# A minibinder for a Bacillaceae Asp23/Gls24 family envelope stress response protein

Target sequence: MKVAVRLKKRSDVASLTLITITMMCLHEHEEIVLPDTSIDILFERNECCTIFLKMTMKYGADILNVCERLQKHIKEEIETMTNFTVDHVNITVQNVVYRKNA

Starting binder sequence: SPFDLERAIRRVRRLEEFLRRADVDPAERRAFRVLRRDLRRWRDEARRRRRRGEPPAFSREEVIEKFSELLAVVLRALLRQ

Predicted complex (target, then binder):
């Protein structure tokens, strides 16, 4: 996701918070091409949310393993840092690229 | 539970830990530190007023705006990676 966001209102604070936490988790996984990431959030009742993640991975990554670790990581961080419960983290790997030093 | 200053400070600590490990431009790191300091001063003042039975010094809106500024710094740093 390419986000150049400057919030001057609180209307999007929940979104910005969840996006930031998700990006922090993604950053810790070197297999992911971070600038190509897209994050969408579905807010549900009772402070429950679903994260929709579209991302590009580096060639040679163990895609299933990385996605499973990331789903767990994102859920744990969001539930630790916020009052939201994460129902699902839905991951779509849109592309796989060769990036030697990215 | 509504957004509050104590919760904001807990989030700032986690964000700070992340930025310490990240390769962040010195200007961005400095901006983060200034915003962190401001939020901590606001928390300390809020705690003092609560002990004295006084009304809050800062509105929820003001805290949200300051925290949002800090989140923007973190996002910019992440997008440069």

Every structure here is predicted, and each binding outcome is computed from those models rather than measured.

## Helix 1 and the middle of the interface

The first candidate combines R7K, L15Q and F18H in the binder's helix 1. In the starting design, R7 hydrogen-bonds to target N83, L15 rests against target M24, and F18 covers target M24 and H27. The combination is predicted to be severely damaging, so the starting design remains the parent sequence. The model cannot place the variant reliably. Losing nonpolar cover over M24 is a plausible cause, though no swap is isolated.

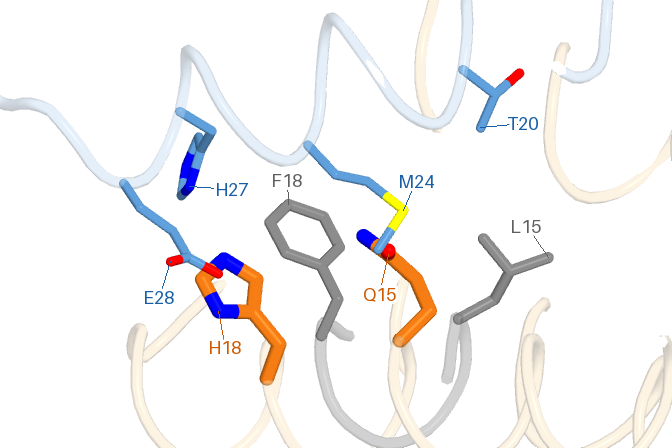
L15Q and F18H overlaid on the parent's pose, with old side chains in gray, new ones in orange, and target T20, M24, H27 and E28 in blue. In every panel, a dashed line is a polar contact in that particular model; a bond that most other predictions lack is treated as absent in the text.

V74L enlarges a binder helix 3 residue that sits against target T20. By the model, this candidate is less likely to bind, and it is dropped. Its placement is uncertain, but the space beside T20 may be too tight for leucine.

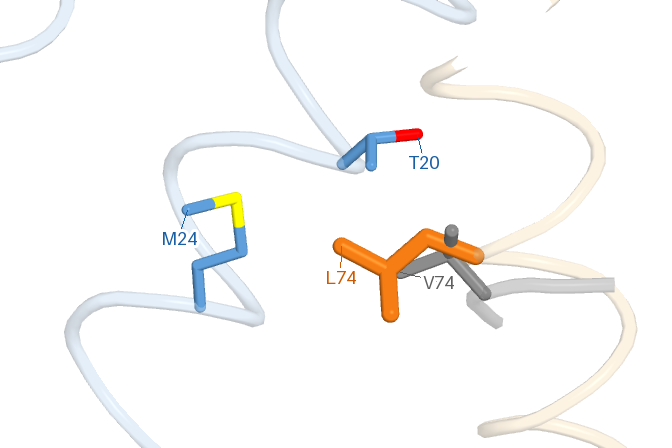
V74L beside target T20 and M24.

## The binder's N terminus

S1T adds a methyl group to the binder's first residue, which hydrogen-bonds to target N83. The swap is predicted to be tolerated, with essentially no change, and is not kept. Threonine lies against N83 without the hydrogen bond, suggesting that this bond matters little.

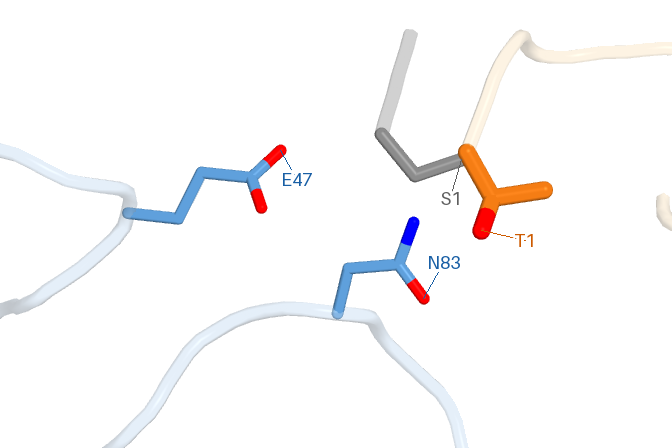
S1T near target E47 and N83.

## Helix 3 along target R10 to T20

I64L moves the branch point of a binder side chain that contacts target V13. It is predicted to be damaging and is discarded. No dependable complex emerges. Since the two residues are the same size, shape is the likelier cause.

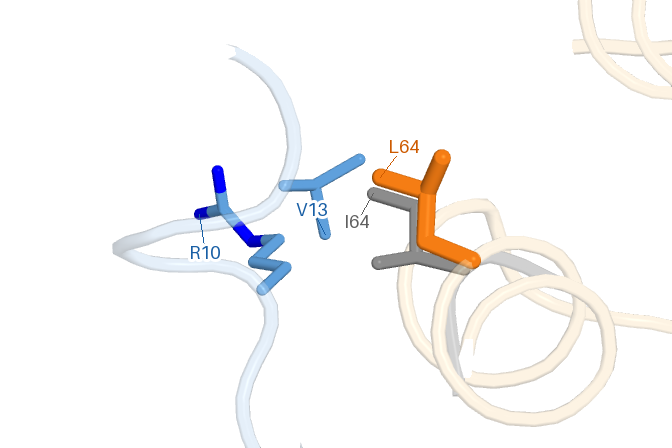
I64L overlaid on the parent's pose, with target R10 and V13.

E61W replaces a binder glutamate that only grazes target R10. The candidate is less likely to bind, by the model, and the parent sequence stands. With no reliable pose, contacts cannot explain this, although a bulky aromatic may be ill suited to a polar edge.

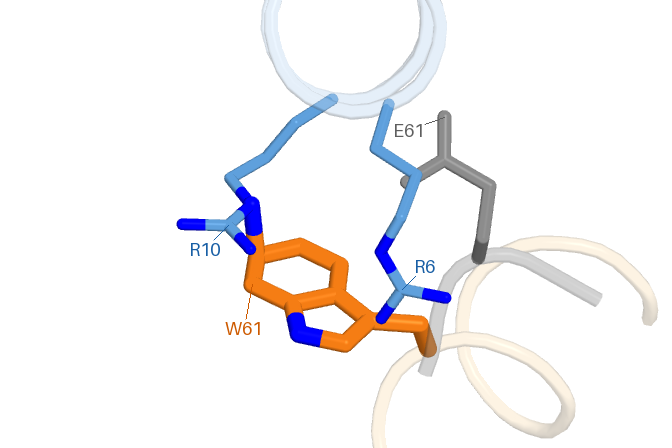
E61W near target R6 and R10.

The next candidate carries E61D, S68K and A72E. Binder E61 grazes target R10, S68 lightly brushes target V13 and L16, and A72 has no consistent partner. The set is predicted to be advantageous and becomes the parent sequence. K68 lies along V13 and L16 and hydrogen-bonds to the backbone of target S11. Binder D61 makes no lasting contact, E72 just reaches L16, and L75 gains contact with target M23. Lysine's long hydrocarbon stem and polar tip could explain the gain, but the swaps are not tested separately.

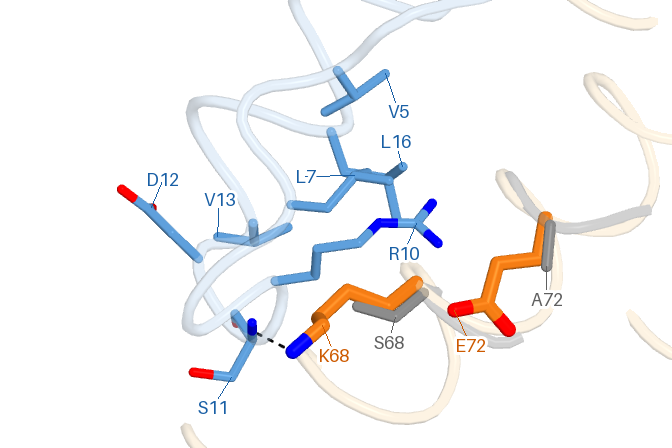
S68K and A72E, with target residues including S11, V13 and L16.

L71F puts a ring where the binder's leucine nestles among target L16, T17 and T20. The model makes binding far less likely, and leucine stays. The variant has no well-defined placement, perhaps because the rigid ring cannot fit this site.

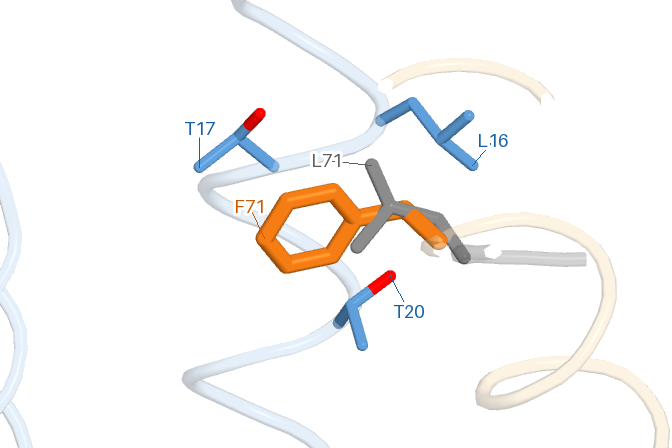
L71F among target L16, T17 and T20.

## Both helices around target M24, H27 and E28

R21K alters the binder helix 1 residue that forms a salt bridge with target E28. The swap is predicted to be damaging and is rejected. Lysine keeps the charge but holds no regular contact with the target, while binder E72 settles against target L16. Arginine's longer reach and broad guanidinium group probably sustain the bridge.

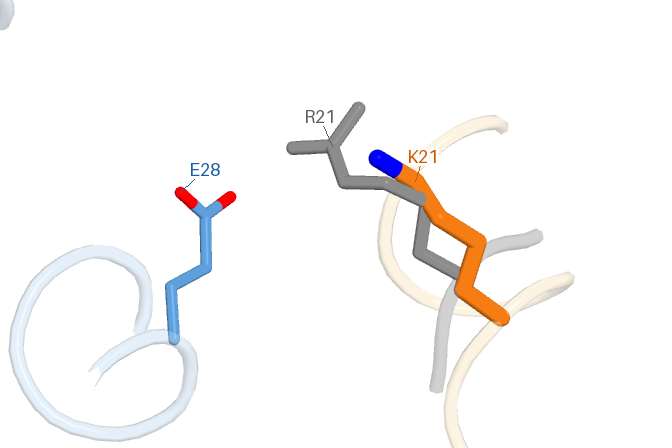
R21K opposite target E28.

K68E, E72D and L78V come together in helix 3. Binder K68 contacts target S11, V13 and L16, E72 skims L16, and L78 spans target M23, M24 and H27. This candidate is much less likely to bind, by the model, and is set aside. E68 still meets V13 and L16 but loses the S11 hydrogen bond, and D72 still skims L16. V78 no longer reaches M24, and binder L75 loses target T20. Both the missing hydrogen-bond donor and the thinner packing may contribute.

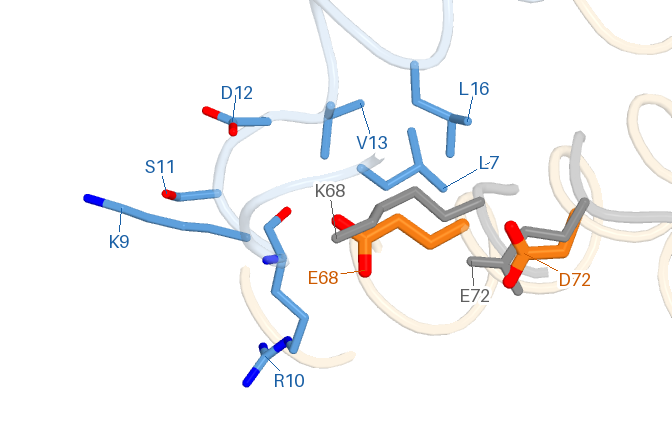
K68E and E72D, with target residues including S11, D12, V13 and L16.

L71Q and L78P replace two binder leucines, one against target L16, T17 and T20, the other against target M23, M24 and H27. The pair is predicted to be highly damaging and is not carried forward. No trustworthy pose results. Glutamine makes a nonpolar contact polar and proline tends to break helices, so either could be responsible.

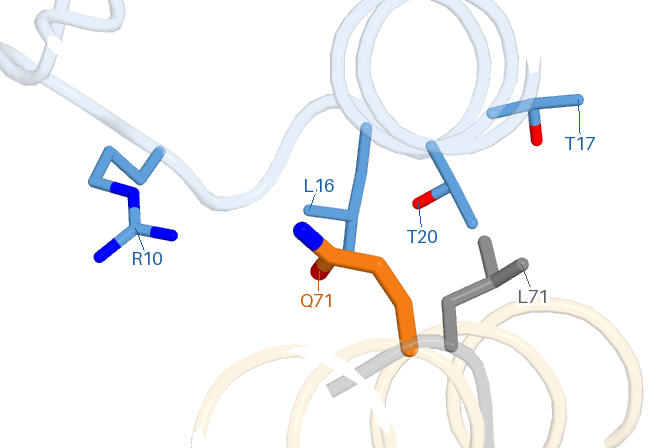
L71Q overlaid on the parent's pose, with target R10, L16, T17 and T20.

R11H and F18I both fall in helix 1. In the parent sequence, R11 lies against target M81 and T82 and hydrogen-bonds to the M81 backbone, while F18 touches target M24, E28 and E77. Modelled binding becomes far less likely, and both swaps are dropped. The complex is poorly defined. Histidine may fall short of the M81 backbone, and isoleucine lacks phenylalanine's broad face.

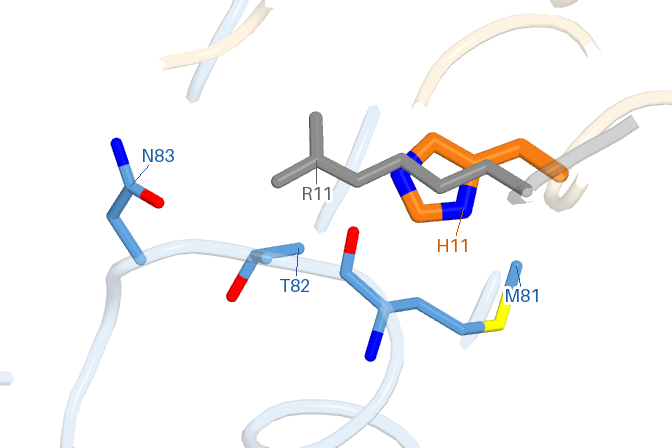
R11H beside target M81, T82 and N83.

L15I and I64V change a residue on each contacting helix. Binder L15 currently touches target M24 and M81, and I64 touches target V13. The candidate is more likely to bind, by the model, and becomes the parent sequence. I15 retains only M24 and V64 retains V13, so the contacts do not explain the gain. At position 64, valine shares the beta branching of isoleucine that leucine lacks, which may suit V13.

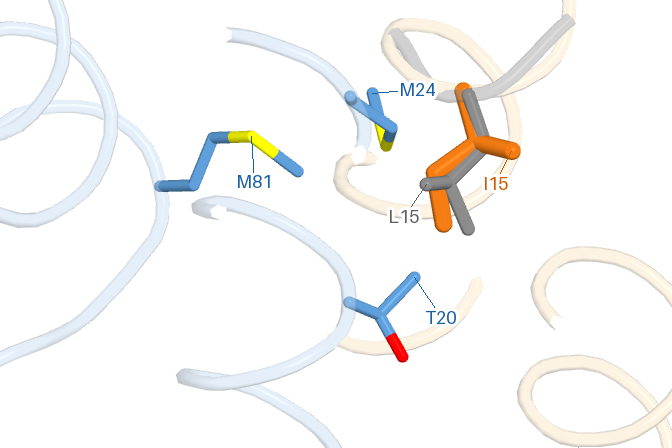
L15I with target T20, M24 and M81.

## The patch around target L16

K68N accompanies another use of L71F. Binder K68 lies along target V13 and L16, and L71 meets target L16, T17 and T20. The pair is predicted to be strongly damaging and is discarded. The model finds no convincing arrangement. L71F alone has a similarly large effect, so the role of asparagine is unknown.

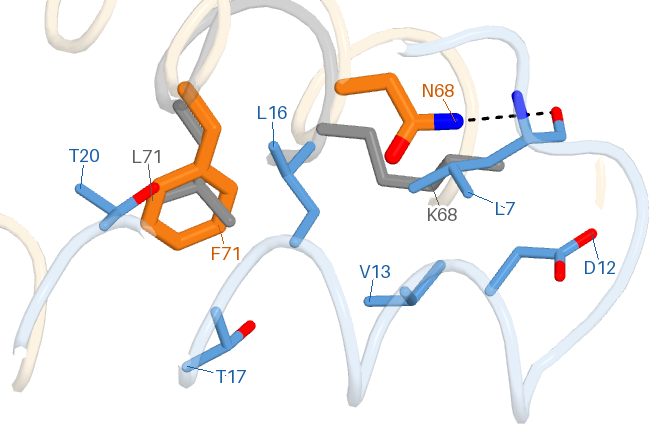
L71F and K68N, with target residues including V13, L16, T17 and T20.

## Helix 1 from target N83 to H27

R7K now appears alone, at a binder position that by this stage only brushes target N83. It is predicted to be advantageous and joins the parent sequence. Lysine's contact with N83 is equally faint, leaving the gain unexplained. The result suggests that the first candidate suffers mainly from its other swaps.

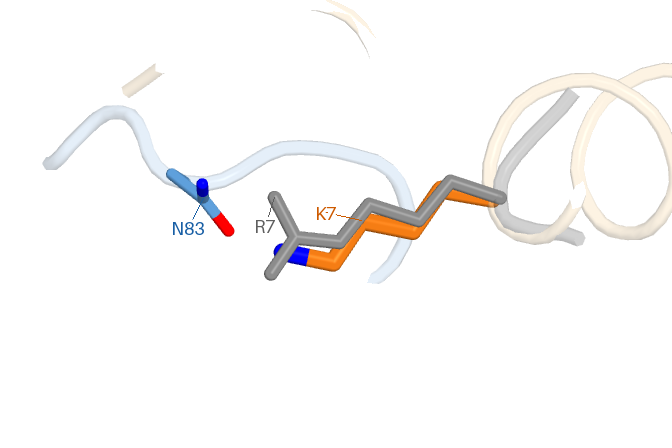
R7K near target N83.

I15Q and A22R replace the binder's isoleucine on target M24 and an alanine at the fringe of target H27. By the model, binding is much less likely, and neither swap is kept. The binder shifts on the target: Q15 still meets M24, R22 hydrogen-bonds to H27, and V74 picks up M24. A polar amide may be a poor partner for methionine, consistent with the first candidate, but A22R could also contribute.

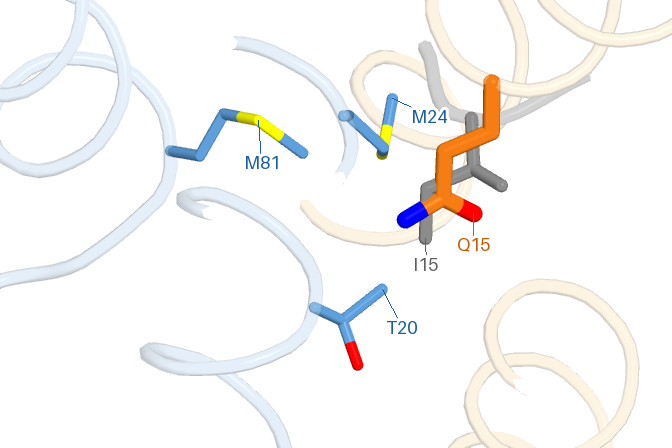
I15Q with target T20, M24 and M81.

F18H is next paired with A22R. Binder F18 covers target M24, H27 and E28, while A22 scarcely reaches H27. The combination is predicted to be very damaging, leaving the parent sequence unchanged. H18 keeps those partners and adds hydrogen bonds to H27 and E28. R22 rests on H27 and hydrogen-bonds to it, while binder L79 loses target V3. The new polar bonds may not repay the cost of shedding water and losing phenylalanine's nonpolar surface, though neither swap is tested alone.

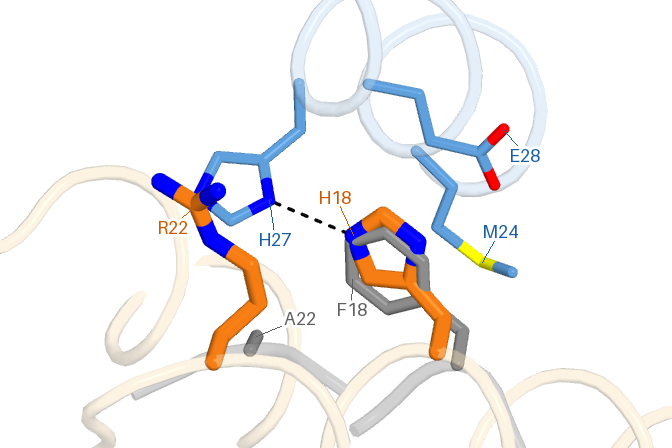
F18H and A22R beside target M24, H27 and E28.

## Helix 3 beside target V13 and T17

F67Y adds a hydroxyl to a binder ring that leans on target V13. The swap is predicted to be advantageous and is kept. Tyrosine preserves that contact and hydrogen-bonds to target T17, which binder R11 now also touches. The likely benefit is a polar bond added without sacrificing existing packing.

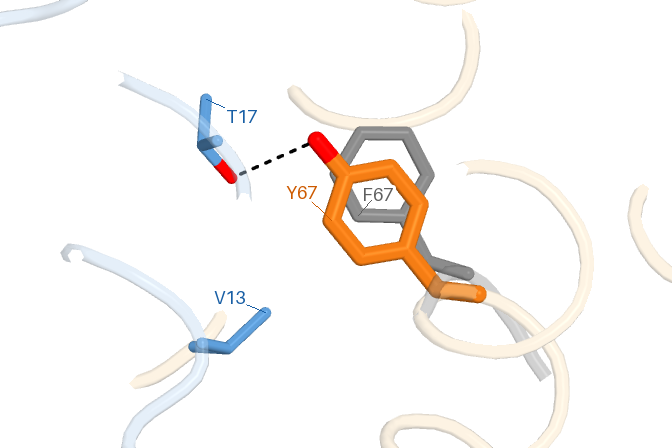
F67Y with target V13 and T17.

## The whole interface

The best design carries R7K, L15I, E61D, I64V, F67Y, S68K and A72E. Its complex is confidently predicted, and by the model it is far more likely to bind than the starting design.

Final binder sequence: SPFDLEKAIRRVRRIEEFLRRADVDPAERRAFRVLRRDLRRWRDEARRRRRRGEPPAFSRDEVVEKYKELLEVVLRALLRQ

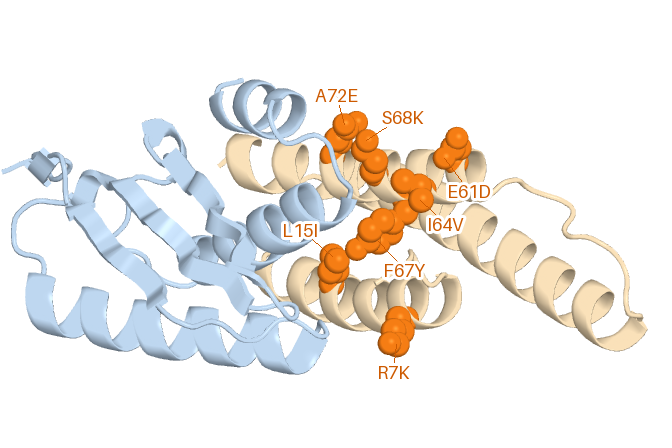
The final complex, with the target in pale blue, the binder in pale orange, and side chains that differ from the start as orange spheres.

The predictions favor closely fitted nonpolar side chains along the target helix from V13 to H27. On binder helix 3, these are a beta-branched residue at 64, valine at 74, and leucines at 71, 75, 78 and 79. On helix 1, an aliphatic residue at 15 and phenylalanine at 18 cover target M24.

Around that strip, the model favors side chains that reach polar partners. Binder Y67 bonds to target T17, R21 pairs with target E28, and R11 bonds to the backbone of target M81. Binder R14, never varied, pairs with target E77. Lysine is preferred to arginine at binder position 7, and at 68 its stem covers target V13 and L16.

The predictions argue against extra bulk at binder positions 71 and 74, leucine at 64, tryptophan at 61 and lysine at 21. On the evidence of combined swaps only, they also disfavor polar residues at 15, 18 and 71, histidine at 11, arginine at 22, and valine or proline at 78. An added hydrogen bond appears most useful when the nonpolar packing beneath it stays intact.